# Fitting a nanobody around an exposed phenylalanine

A phenylalanine stands on one loop of our target, a DUF551 domain-containing protein, with acidic residues on either side. Nearby lie a hydrophobic stretch of strands and loops dotted with prolines. The binder covering this site is a nanobody.

Target sequence: MDKYVWHSVQDELPPSDAPMLILMVKHIYQNENDYERYMRLGFYAPAFGKRAWRDEFNDPLEHSDWYIVTHWTYAPEEPKET

Starting nanobody: QVQLVESGGGLVQAGDSLRLSCAASGRTSSILALGWFRQAPGKERERVASIIVFSDSTDYADSVKGRFTISRDNAKRTLYLQMNTLKPEDTAVYYCAAAVRSRSVYWGQGTQVTVSS

Predicted complex (target, then binder):
Amino acid sequence: MDKYVWHSVQDELPPSDAPMLILMVKHIYQNENDYERYMRLGFYAPAFGKRAWRDEFNDPLEHSDWYIVTHWTYAPEEPKET
Amino acid sequence: QVQLVESGGGLVQAGDSLRLSCAASGRTSSILALGWFRQAPGKERERVASIIVFSDSTDYADSVKGRFTISRDNAKRTLYLQMNTLKPEDTAVYYCAAAVRSRSVYWGQGTQVTVSS
């Protein structure tokens, strides 16, 4: 059983104040069947409107219609020991 | 919370190589991603390369792909940027950056790289 719960962006968006997320990004090349998927870091900031998906350094992640966030999950927590 | 110190900058000729280092200290276990940014006079700061700590997945600006390599030393809390085939356009102050789980970003003070033709 996978320890991460992937949320589809079509079903649920993360809270705008959530900590850093792991994102599944779909990069479409020549057609909808010619794509790769990547895990990225980032967060959801609806105040940026159409560019609401931000990468780990707060640049727009969805910089084209061919590079889109499809799923999200929470990034791993720090180990609890000091 | 996280402190970053760059080194390795200098004056070089076009075609030369340089290796930048960034030493991280403080609460380094919170770091999820590390990156190199640069800023030339009169220009906005731009990402050069970045690396995700848990996967070592890397990303590069188009202008440096094939010439620059980001890496890190697992034991030493040190981030590197190997810069090969340097061009005058690469002249900038180079900054190390760390993104942490809380979404904060920590920056170094920068190191100057000057490439003469």
């Amino acid at each position: 059983m996978d320890k991460y719960v992937w949320h589809s962006v079509q079903d649920e968006l993360p809270p705008s104040d959530a900590p850093m997320l792991i994102l599944m990004v779909k990069h479409i090349y020549q057609n909808e069947n010619d794509y790769e998927r990547y895990m990225r870091l980032g967060f959801y900031a609806p105040a940026f409107g159409k560019r609401a998906w931000r990468d780990e350094f707060n640049d727009p992640l969805e910089h084209s219609d061919w590079y889109i966030v499809t799923h999200w999950t929470y990034a791993p927590e720090e180990p609890k020991e000091t | 919370q996280v402190q970053l110190v760059e080194s390795g900058g200098g004056l070089v000729q076009a075609g030369d190589s340089l290796r930048l280092s960034c030493a991280a200290s403080g609460r380094t276990s919170s770091i999820l991603a590390l990156g190199w940014f640069r800023q030339a006079p009169g220009k906005e700061r731009e990402r050069v390369a970045s690396i995700i700590v848990f996967s070592d997945s890397t990303d590069y600006a188009d202008s440096v792909k094939g010439r620059f390599t980001i890496s890190r030393d697992n034991a030493k809390r040190t981030l590197y940027l190997q810069m090969n085939t340097l061009k005058p356009e690469d002249t900038a102050v180079y900054y190390c950056a760390a993104a942490v789980r809380s979404r904060s970003v920590y920056w170094g003070q920068g190191t100057q790289v000057t490439v003469s033709s």

That phenylalanine is the target's Phe57. Numbering runs sequentially along each chain, without an antibody scheme. Every structure and verdict here comes from prediction, and no affinity has been measured. A script picks the mutations, all on the binder, and each mutant is built on and compared with the incumbent, the best design so far.

## R101K and R103N

In CDR3, Arg101 lies against the target's Pro19, Pro76 and Glu77, while Arg103 hydrogen-bonds to the target backbone at Ser16 and Ala18 and rests on Pro19, Met20 and Phe43. The pair is predicted to reduce affinity sharply. No reliable complex emerges, so either loss could be responsible.

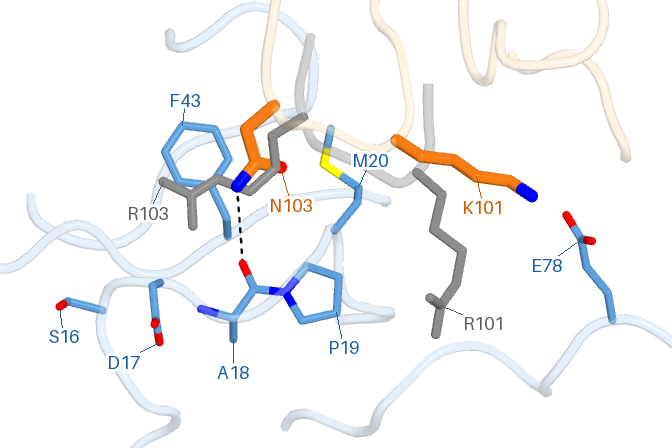
R101K and R103N near the target's Ser16 to Met20, Phe43 and Glu78, with old side chains gray, new ones orange and target residues blue. Throughout, dashed lines are the polar contacts of just the one model drawn; some don't hold up in repeat predictions, and the text doesn't count them.

## F54M and R103M

Phe54 in CDR2 covers the target's Ile22 and Leu41, and Arg103 holds the target loop around Ala18. Two methionines give a much worse predicted binder, with no dependable placement. Methionine is flexible and greasy, and may replace neither a flat ring nor arginine's hydrogen bonds.

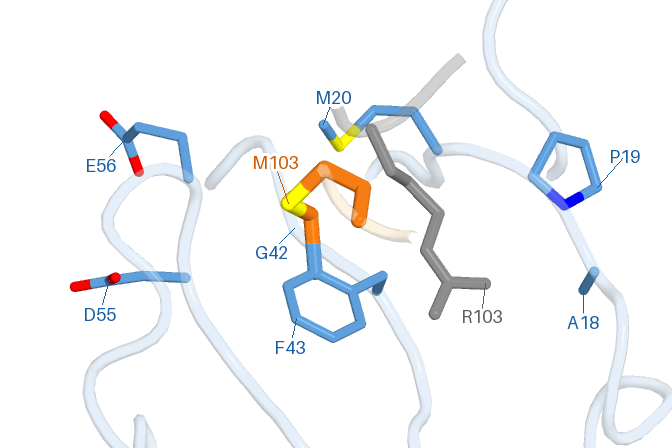
R103M beside the target's Ala18, Pro19, Met20 and Phe43.

## I52F and A98L

Ile52 in CDR2 touches the target's Leu41, and Ala98 in CDR3 only grazes its Phe57. The modelled effect on binding is a large reduction. Both side chains grow, so crowding is plausible, but the pose is too uncertain to show it.

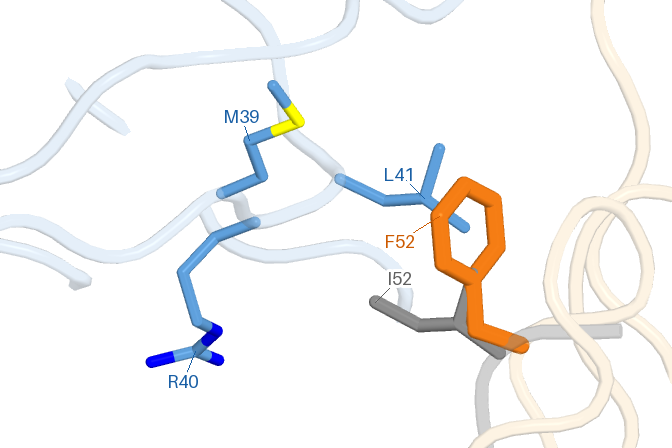
I52F near the target's Met39, Arg40 and Leu41.

## A33V and R103I

Ala33 in CDR1 sits against the target's Glu56 and Phe57, and Arg103 reaches its Ser16 and Ala18. With valine and isoleucine, predicted binding falls far below the incumbent's. No trustworthy pose results, although isoleucine clearly has no side-chain donors to offer the target backbone.

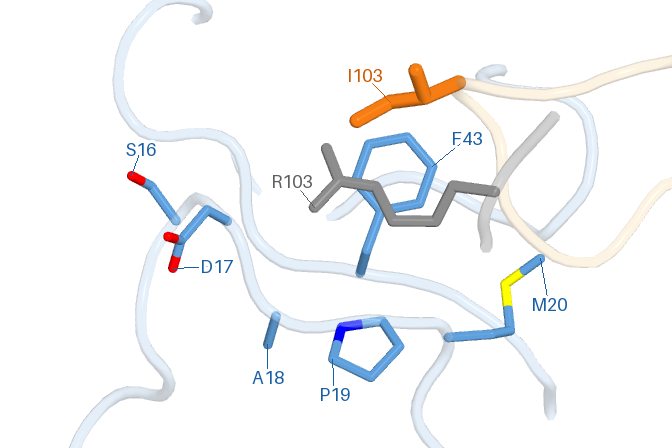
R103I, overlaid on the earlier pose, beside the target's Ser16 to Met20 and Phe43.

## F54W and R103K

These substitutions are conservative: a larger ring over the target's Ile22 and Leu41, and another positive side chain by its Ser16 and Ala18. The mutant is predicted to lose affinity.

Lys103 keeps arginine's contacts, but Trp54 touches only Leu41. The binder's Ser29 loses its hydrogen bond to the target's Glu78, and Arg101 leaves the target's Pro19 and Pro76. The larger ring may shift the fit, though lysine could also contribute.

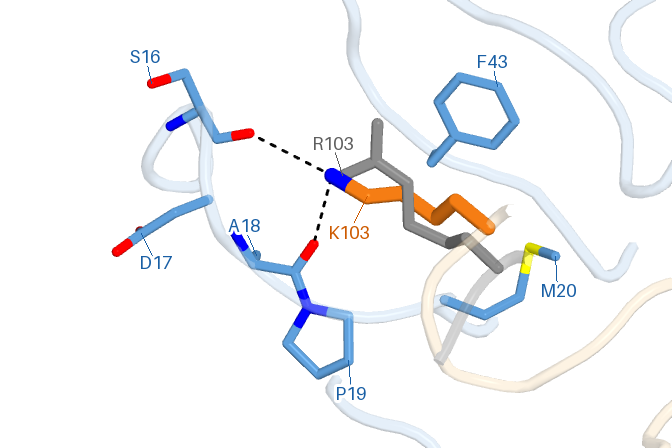
R103K with the target's Ser16, Ala18, Pro19, Met20 and Phe43.

## F54L and A97V

Phe54 spans the target's Ile22 and Leu41, while Ala97 in CDR3 meets its Phe57. This one comes out as a worse binder in the model.

Val97 still touches Phe57, but Leu54 trades both strand contacts for the target's Pro76. Despite new packing by the binder's Ser29 and Ser50, its Arg47 loses a salt bridge to the target's Asp59 and Arg103 leaves the target's Met20. Leucine may cover the hydrophobic patch less well.

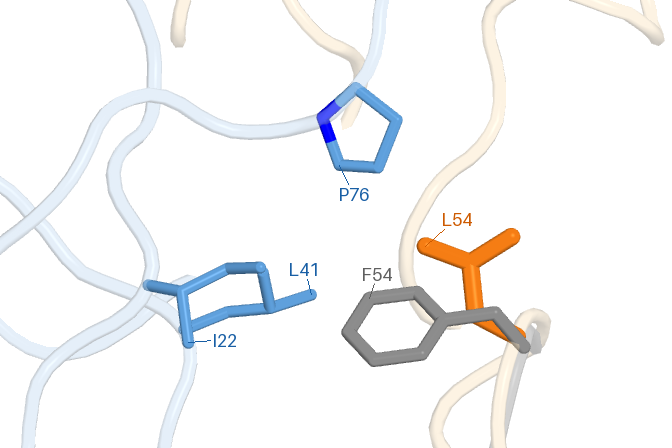
F54L among the target's Ile22, Leu41 and Pro76.

## A97L and A98T

Ala97 rests on the target's Phe57, which Ala98 merely brushes. Judged against the incumbent, the expected effect is a reduction in binding.

The new residues relate to the ring much as before, but the binder's Ala33 loses touch with it, and the Arg47 bridge to the target's Asp59 goes, as does Arg101's packing on its Pro76. Extra bulk perhaps nudges Phe57 out of position.

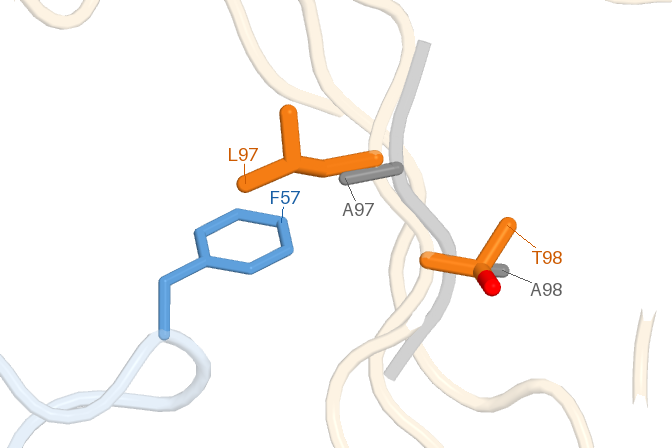
A97L and A98T beside the target's Phe57.

## R103G and V105I

Arg103 lies across the target's Pro19, Met20 and Phe43, and Val105 borders its Phe57. Computed binding drops steeply.

Ile105 retains its contact, while Gly103 hardly reaches even Met20. The binder's Ala33 and Arg101 also lose packing. Removing a side chain that both packs and hydrogen-bonds is the likelier cause.

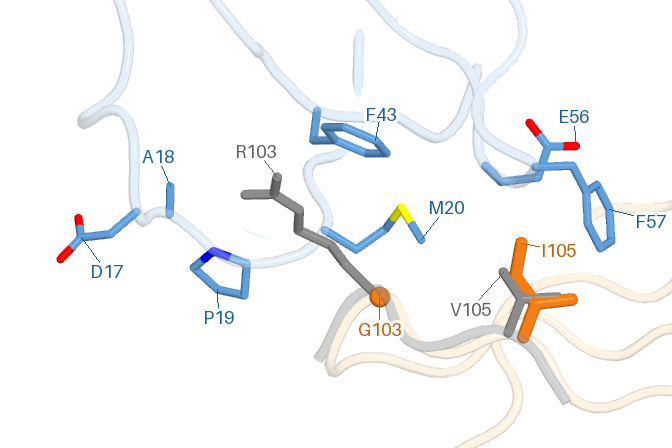
R103G and V105I near the target's Pro19, Met20, Phe43 and Phe57.

## F54T and A98L

Phe54's ring on the target's Ile22 and Leu41 becomes a small polar group, and Ala98, at the fringe of its Phe57, grows. The change is modelled as affinity-reducing.

Thr54 finds no lasting partner, and Leu98 stays peripheral. The binder's Ser30 gains hydrogen bonds to the target's Glu78, but Ala99 and Arg101 lose packing. Threonine is probably too short for the patch.

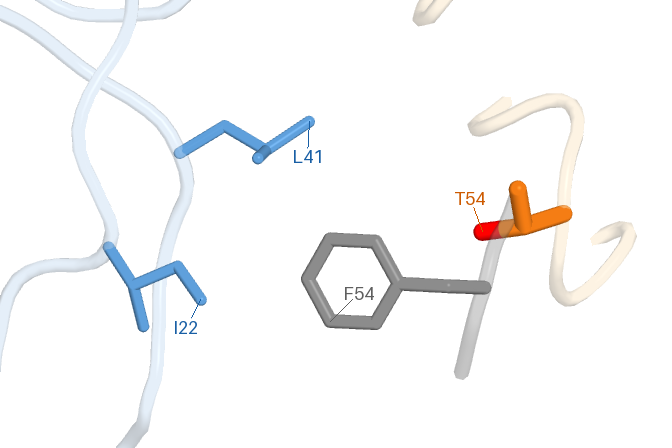
F54T opposite the target's Ile22 and Leu41.

## A33S and V53T

Ala33 touches the target's Glu56 and Phe57, whereas Val53 in CDR2 has no regular partner. The prediction is a better binder, and both mutations enter the incumbent.

Ser33 keeps the packing and adds a hydrogen bond to Glu56, while Thr53 makes no lasting contact. Arg101 gains the target's Ala75, although Arg47 gives up salt bridges to its Glu56 and Asp59. A small hydroxyl beside an acid is an attractive explanation, but Thr53 could act indirectly.

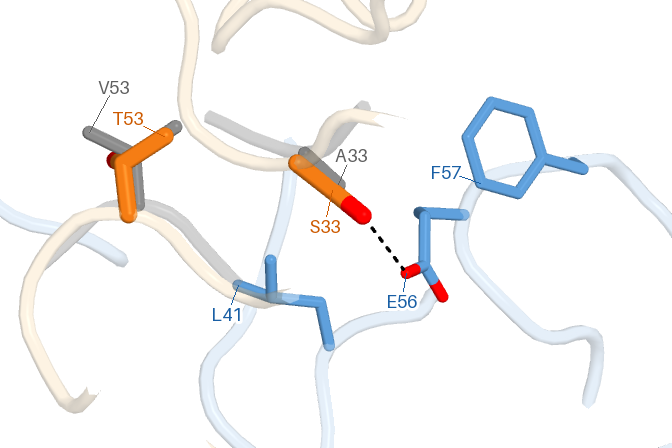
A33S and V53T near the target's Leu41, Glu56 and Phe57.

## S33R and G35M

Ser33 now hydrogen-bonds to the target's Glu56, and Gly35 in CDR1 skims its Phe57. The effect on predicted binding is a large reduction, with no convincing pose. Arginine complements the acid's charge, but two long side chains may not fit here.

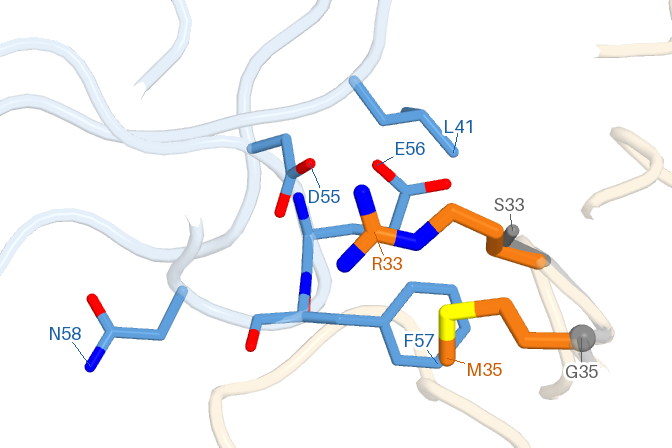
S33R and G35M, overlaid on the earlier pose, near the target's Asp55, Glu56 and Phe57.

## S33A and S55T

This mutant removes Ser33's hydroxyl from beside the target's Glu56 and alters Ser55, a CDR2 residue without a steady partner. Predicted binding goes down.

Ala33 still packs on the target's Glu56 and Phe57, but the hydrogen bond is gone, and Thr55 adds no contact. That supports a role for the hydroxyl without isolating it.

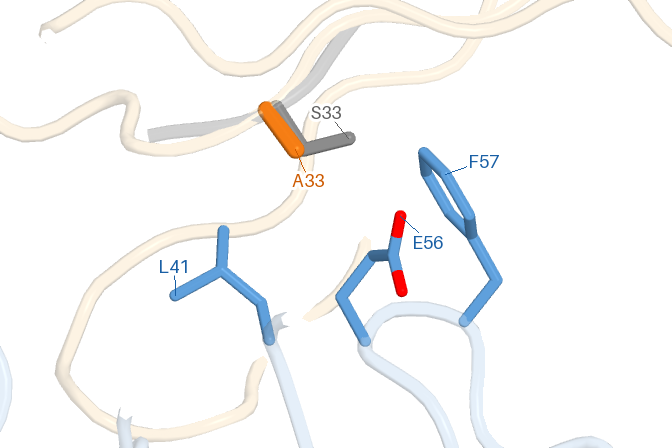
S33A beside the target's Leu41, Glu56 and Phe57.

## S33A and R103G

Ser33 bonds to the target's Glu56, and Arg103 to its backbone at Ser16 and Ala18. Replacing both is predicted to cut affinity heavily. The model settles on no clear complex, perhaps because two separate polar anchors vanish together.

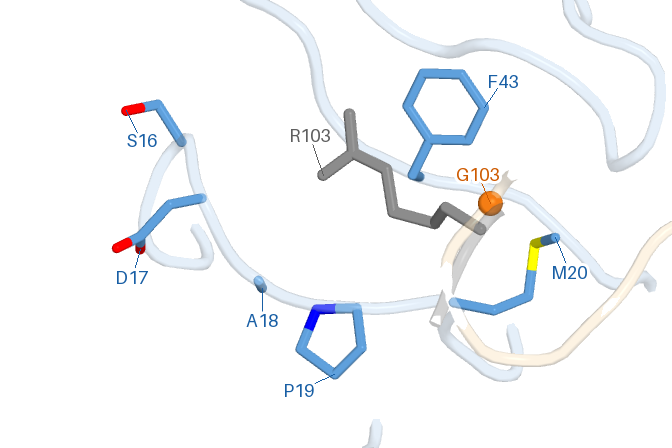
R103G facing the target's Ser16 to Met20 and Phe43.

## G35A and V100T

Gly35 is barely in reach of the target's Phe57, as is Val100, in CDR3, of its Met20. The result is a better modelled binder, and both mutations are carried forward.

Ala35 now packs against Phe57, while Thr100 remains marginal. The binder's Phe54 picks up the target's Pro76, and Arg101 loses its Ala75 contact. One methyl group plausibly fills a gap by the ring, though the pair shares the credit.

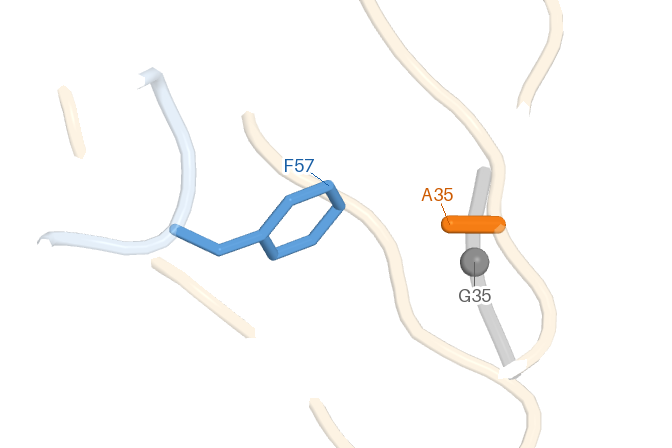
G35A next to the target's Phe57.

## S33A and R101L

Ser33 bonds to the target's Glu56. Arg101 currently hydrogen-bonds to the target backbone at Met20, Pro76 and Glu77 and lies along Glu77 and Glu78. The computed effect on binding is a large reduction.

Ala33 only packs. Leu101 keeps the backbone-to-backbone bond with Met20 and touches Glu77, but loses the other bonds, and the binder's Phe54 slips off the target's Ile22 and Pro76. Losing donors at both positions may explain it.

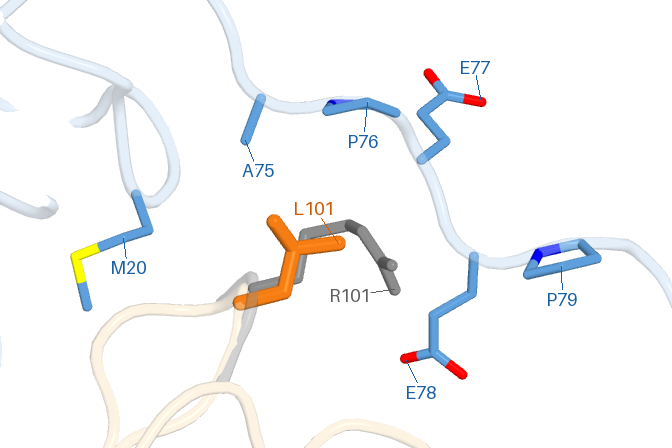
R101L near the target's Met20 and Ala75 to Pro79.

## R27S and A98D

Arg27 in CDR1 makes only glancing contact with the target's Glu78, like Ala98 with its Phe57. Expected binding is far below the incumbent's, and the pose is unreliable. Such faint contacts explain little, though a more negative binder may suit this acidic site poorly.

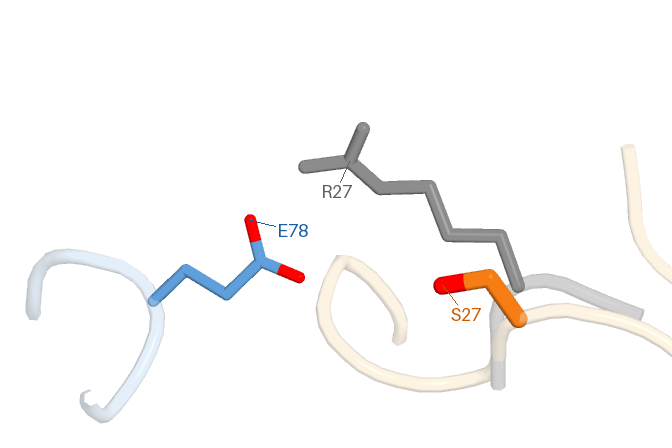
R27S, overlaid on the earlier pose, near the target's Glu78.

## R101W and V105T

Arg101 runs along the target's Glu77 and Glu78, bonding to nearby backbone, and Val105 touches its Phe57. The mutant is predicted to enhance affinity and becomes the incumbent.

Trp101 keeps the backbone bond to the target's Met20, packs on its Pro19, Ala75 and Glu77, and hydrogen-bonds to the Ala75 backbone. Thr105 stays on Phe57, which gains the binder's Trp107 and loses its Ser33. Tryptophan's broad face plus a donor may suit this spot, though Thr105's share is unknown.

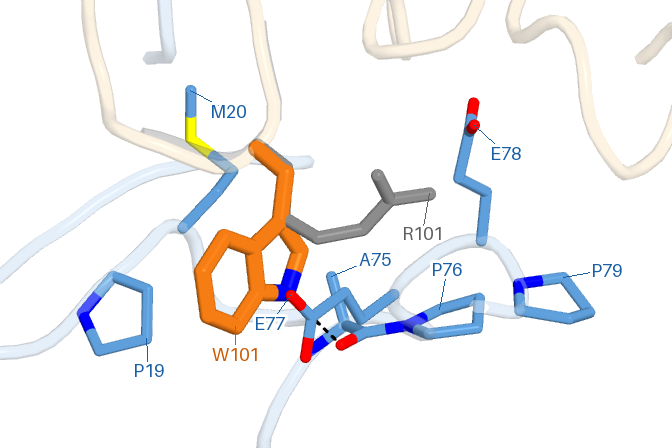
R101W among the target's Pro19, Met20 and Ala75 to Pro79.

## F54L and A97N

Phe54 now contacts the target's Ile22, Leu41 and Pro76, and Ala97 its Phe57. The model gives a much worse binder.

Leu54 has no consistent partner. Asn97 still meets Phe57, but the binder's Arg45 loses its bond to that residue's backbone, and Arg47 loses salt bridges to the target's Asp55 and Glu56. An uncovered patch and a larger, polar neighbor for the ring could both contribute.

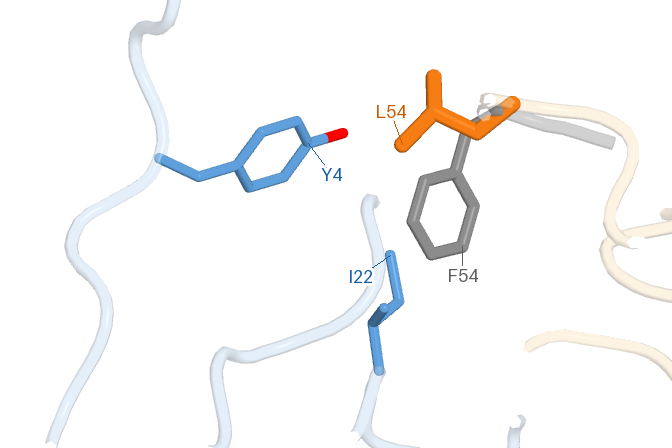
F54L, with the old binder overlaid on the new pose, near the target's Tyr4 and Ile22.

## The resulting nanobody

The best design carries A33S, G35A, V53T, V100T, R101W and V105T. It is predicted to bind far better than the start, with a confidently modelled interface.

Final sequence: QVQLVESGGGLVQAGDSLRLSCAASGRTSSILSLAWFRQAPGKERERVASIITFSDSTDYADSVKGRFTISRDNAKRTLYLQMNTLKPEDTAVYYCAAATWSRSTYWGQGTQVTVSS

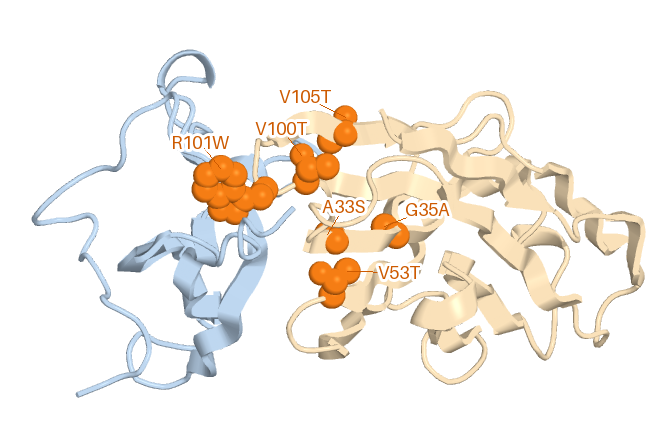
The final complex, with the target pale blue, the binder pale orange and side chains that differ from the start as orange spheres.

## What this target wants

The predictions favor a snug pocket for the target's Phe57, lined by the binder's small Ala35, Ala97, Ala99 and Thr105 and its aromatic Phe37 and Trp107. The surrounding acids find partners too: the target's Glu56 takes a hydrogen bond from Ser33, and framework Arg45 and Arg47 supply salt bridges to its Asp55, Glu56 and Asp59. The binder's Ser29 and Ser30 bond to the target's Glu78.

Elsewhere, larger side chains are favored. Phe54, helped by Ile52, covers the target's hydrophobic patch around Leu41. Trp101 and Arg103 each combine packing near the target's Pro19 with hydrogen bonds to its backbone.

Every mutant that replaces Phe54 or Arg103, or enlarges Ala97 or Ala98, fares worse in the model, so those are the moves to avoid, along with long side chains at 33 and 35. Because mutations always come in pairs, these preferences remain inferences.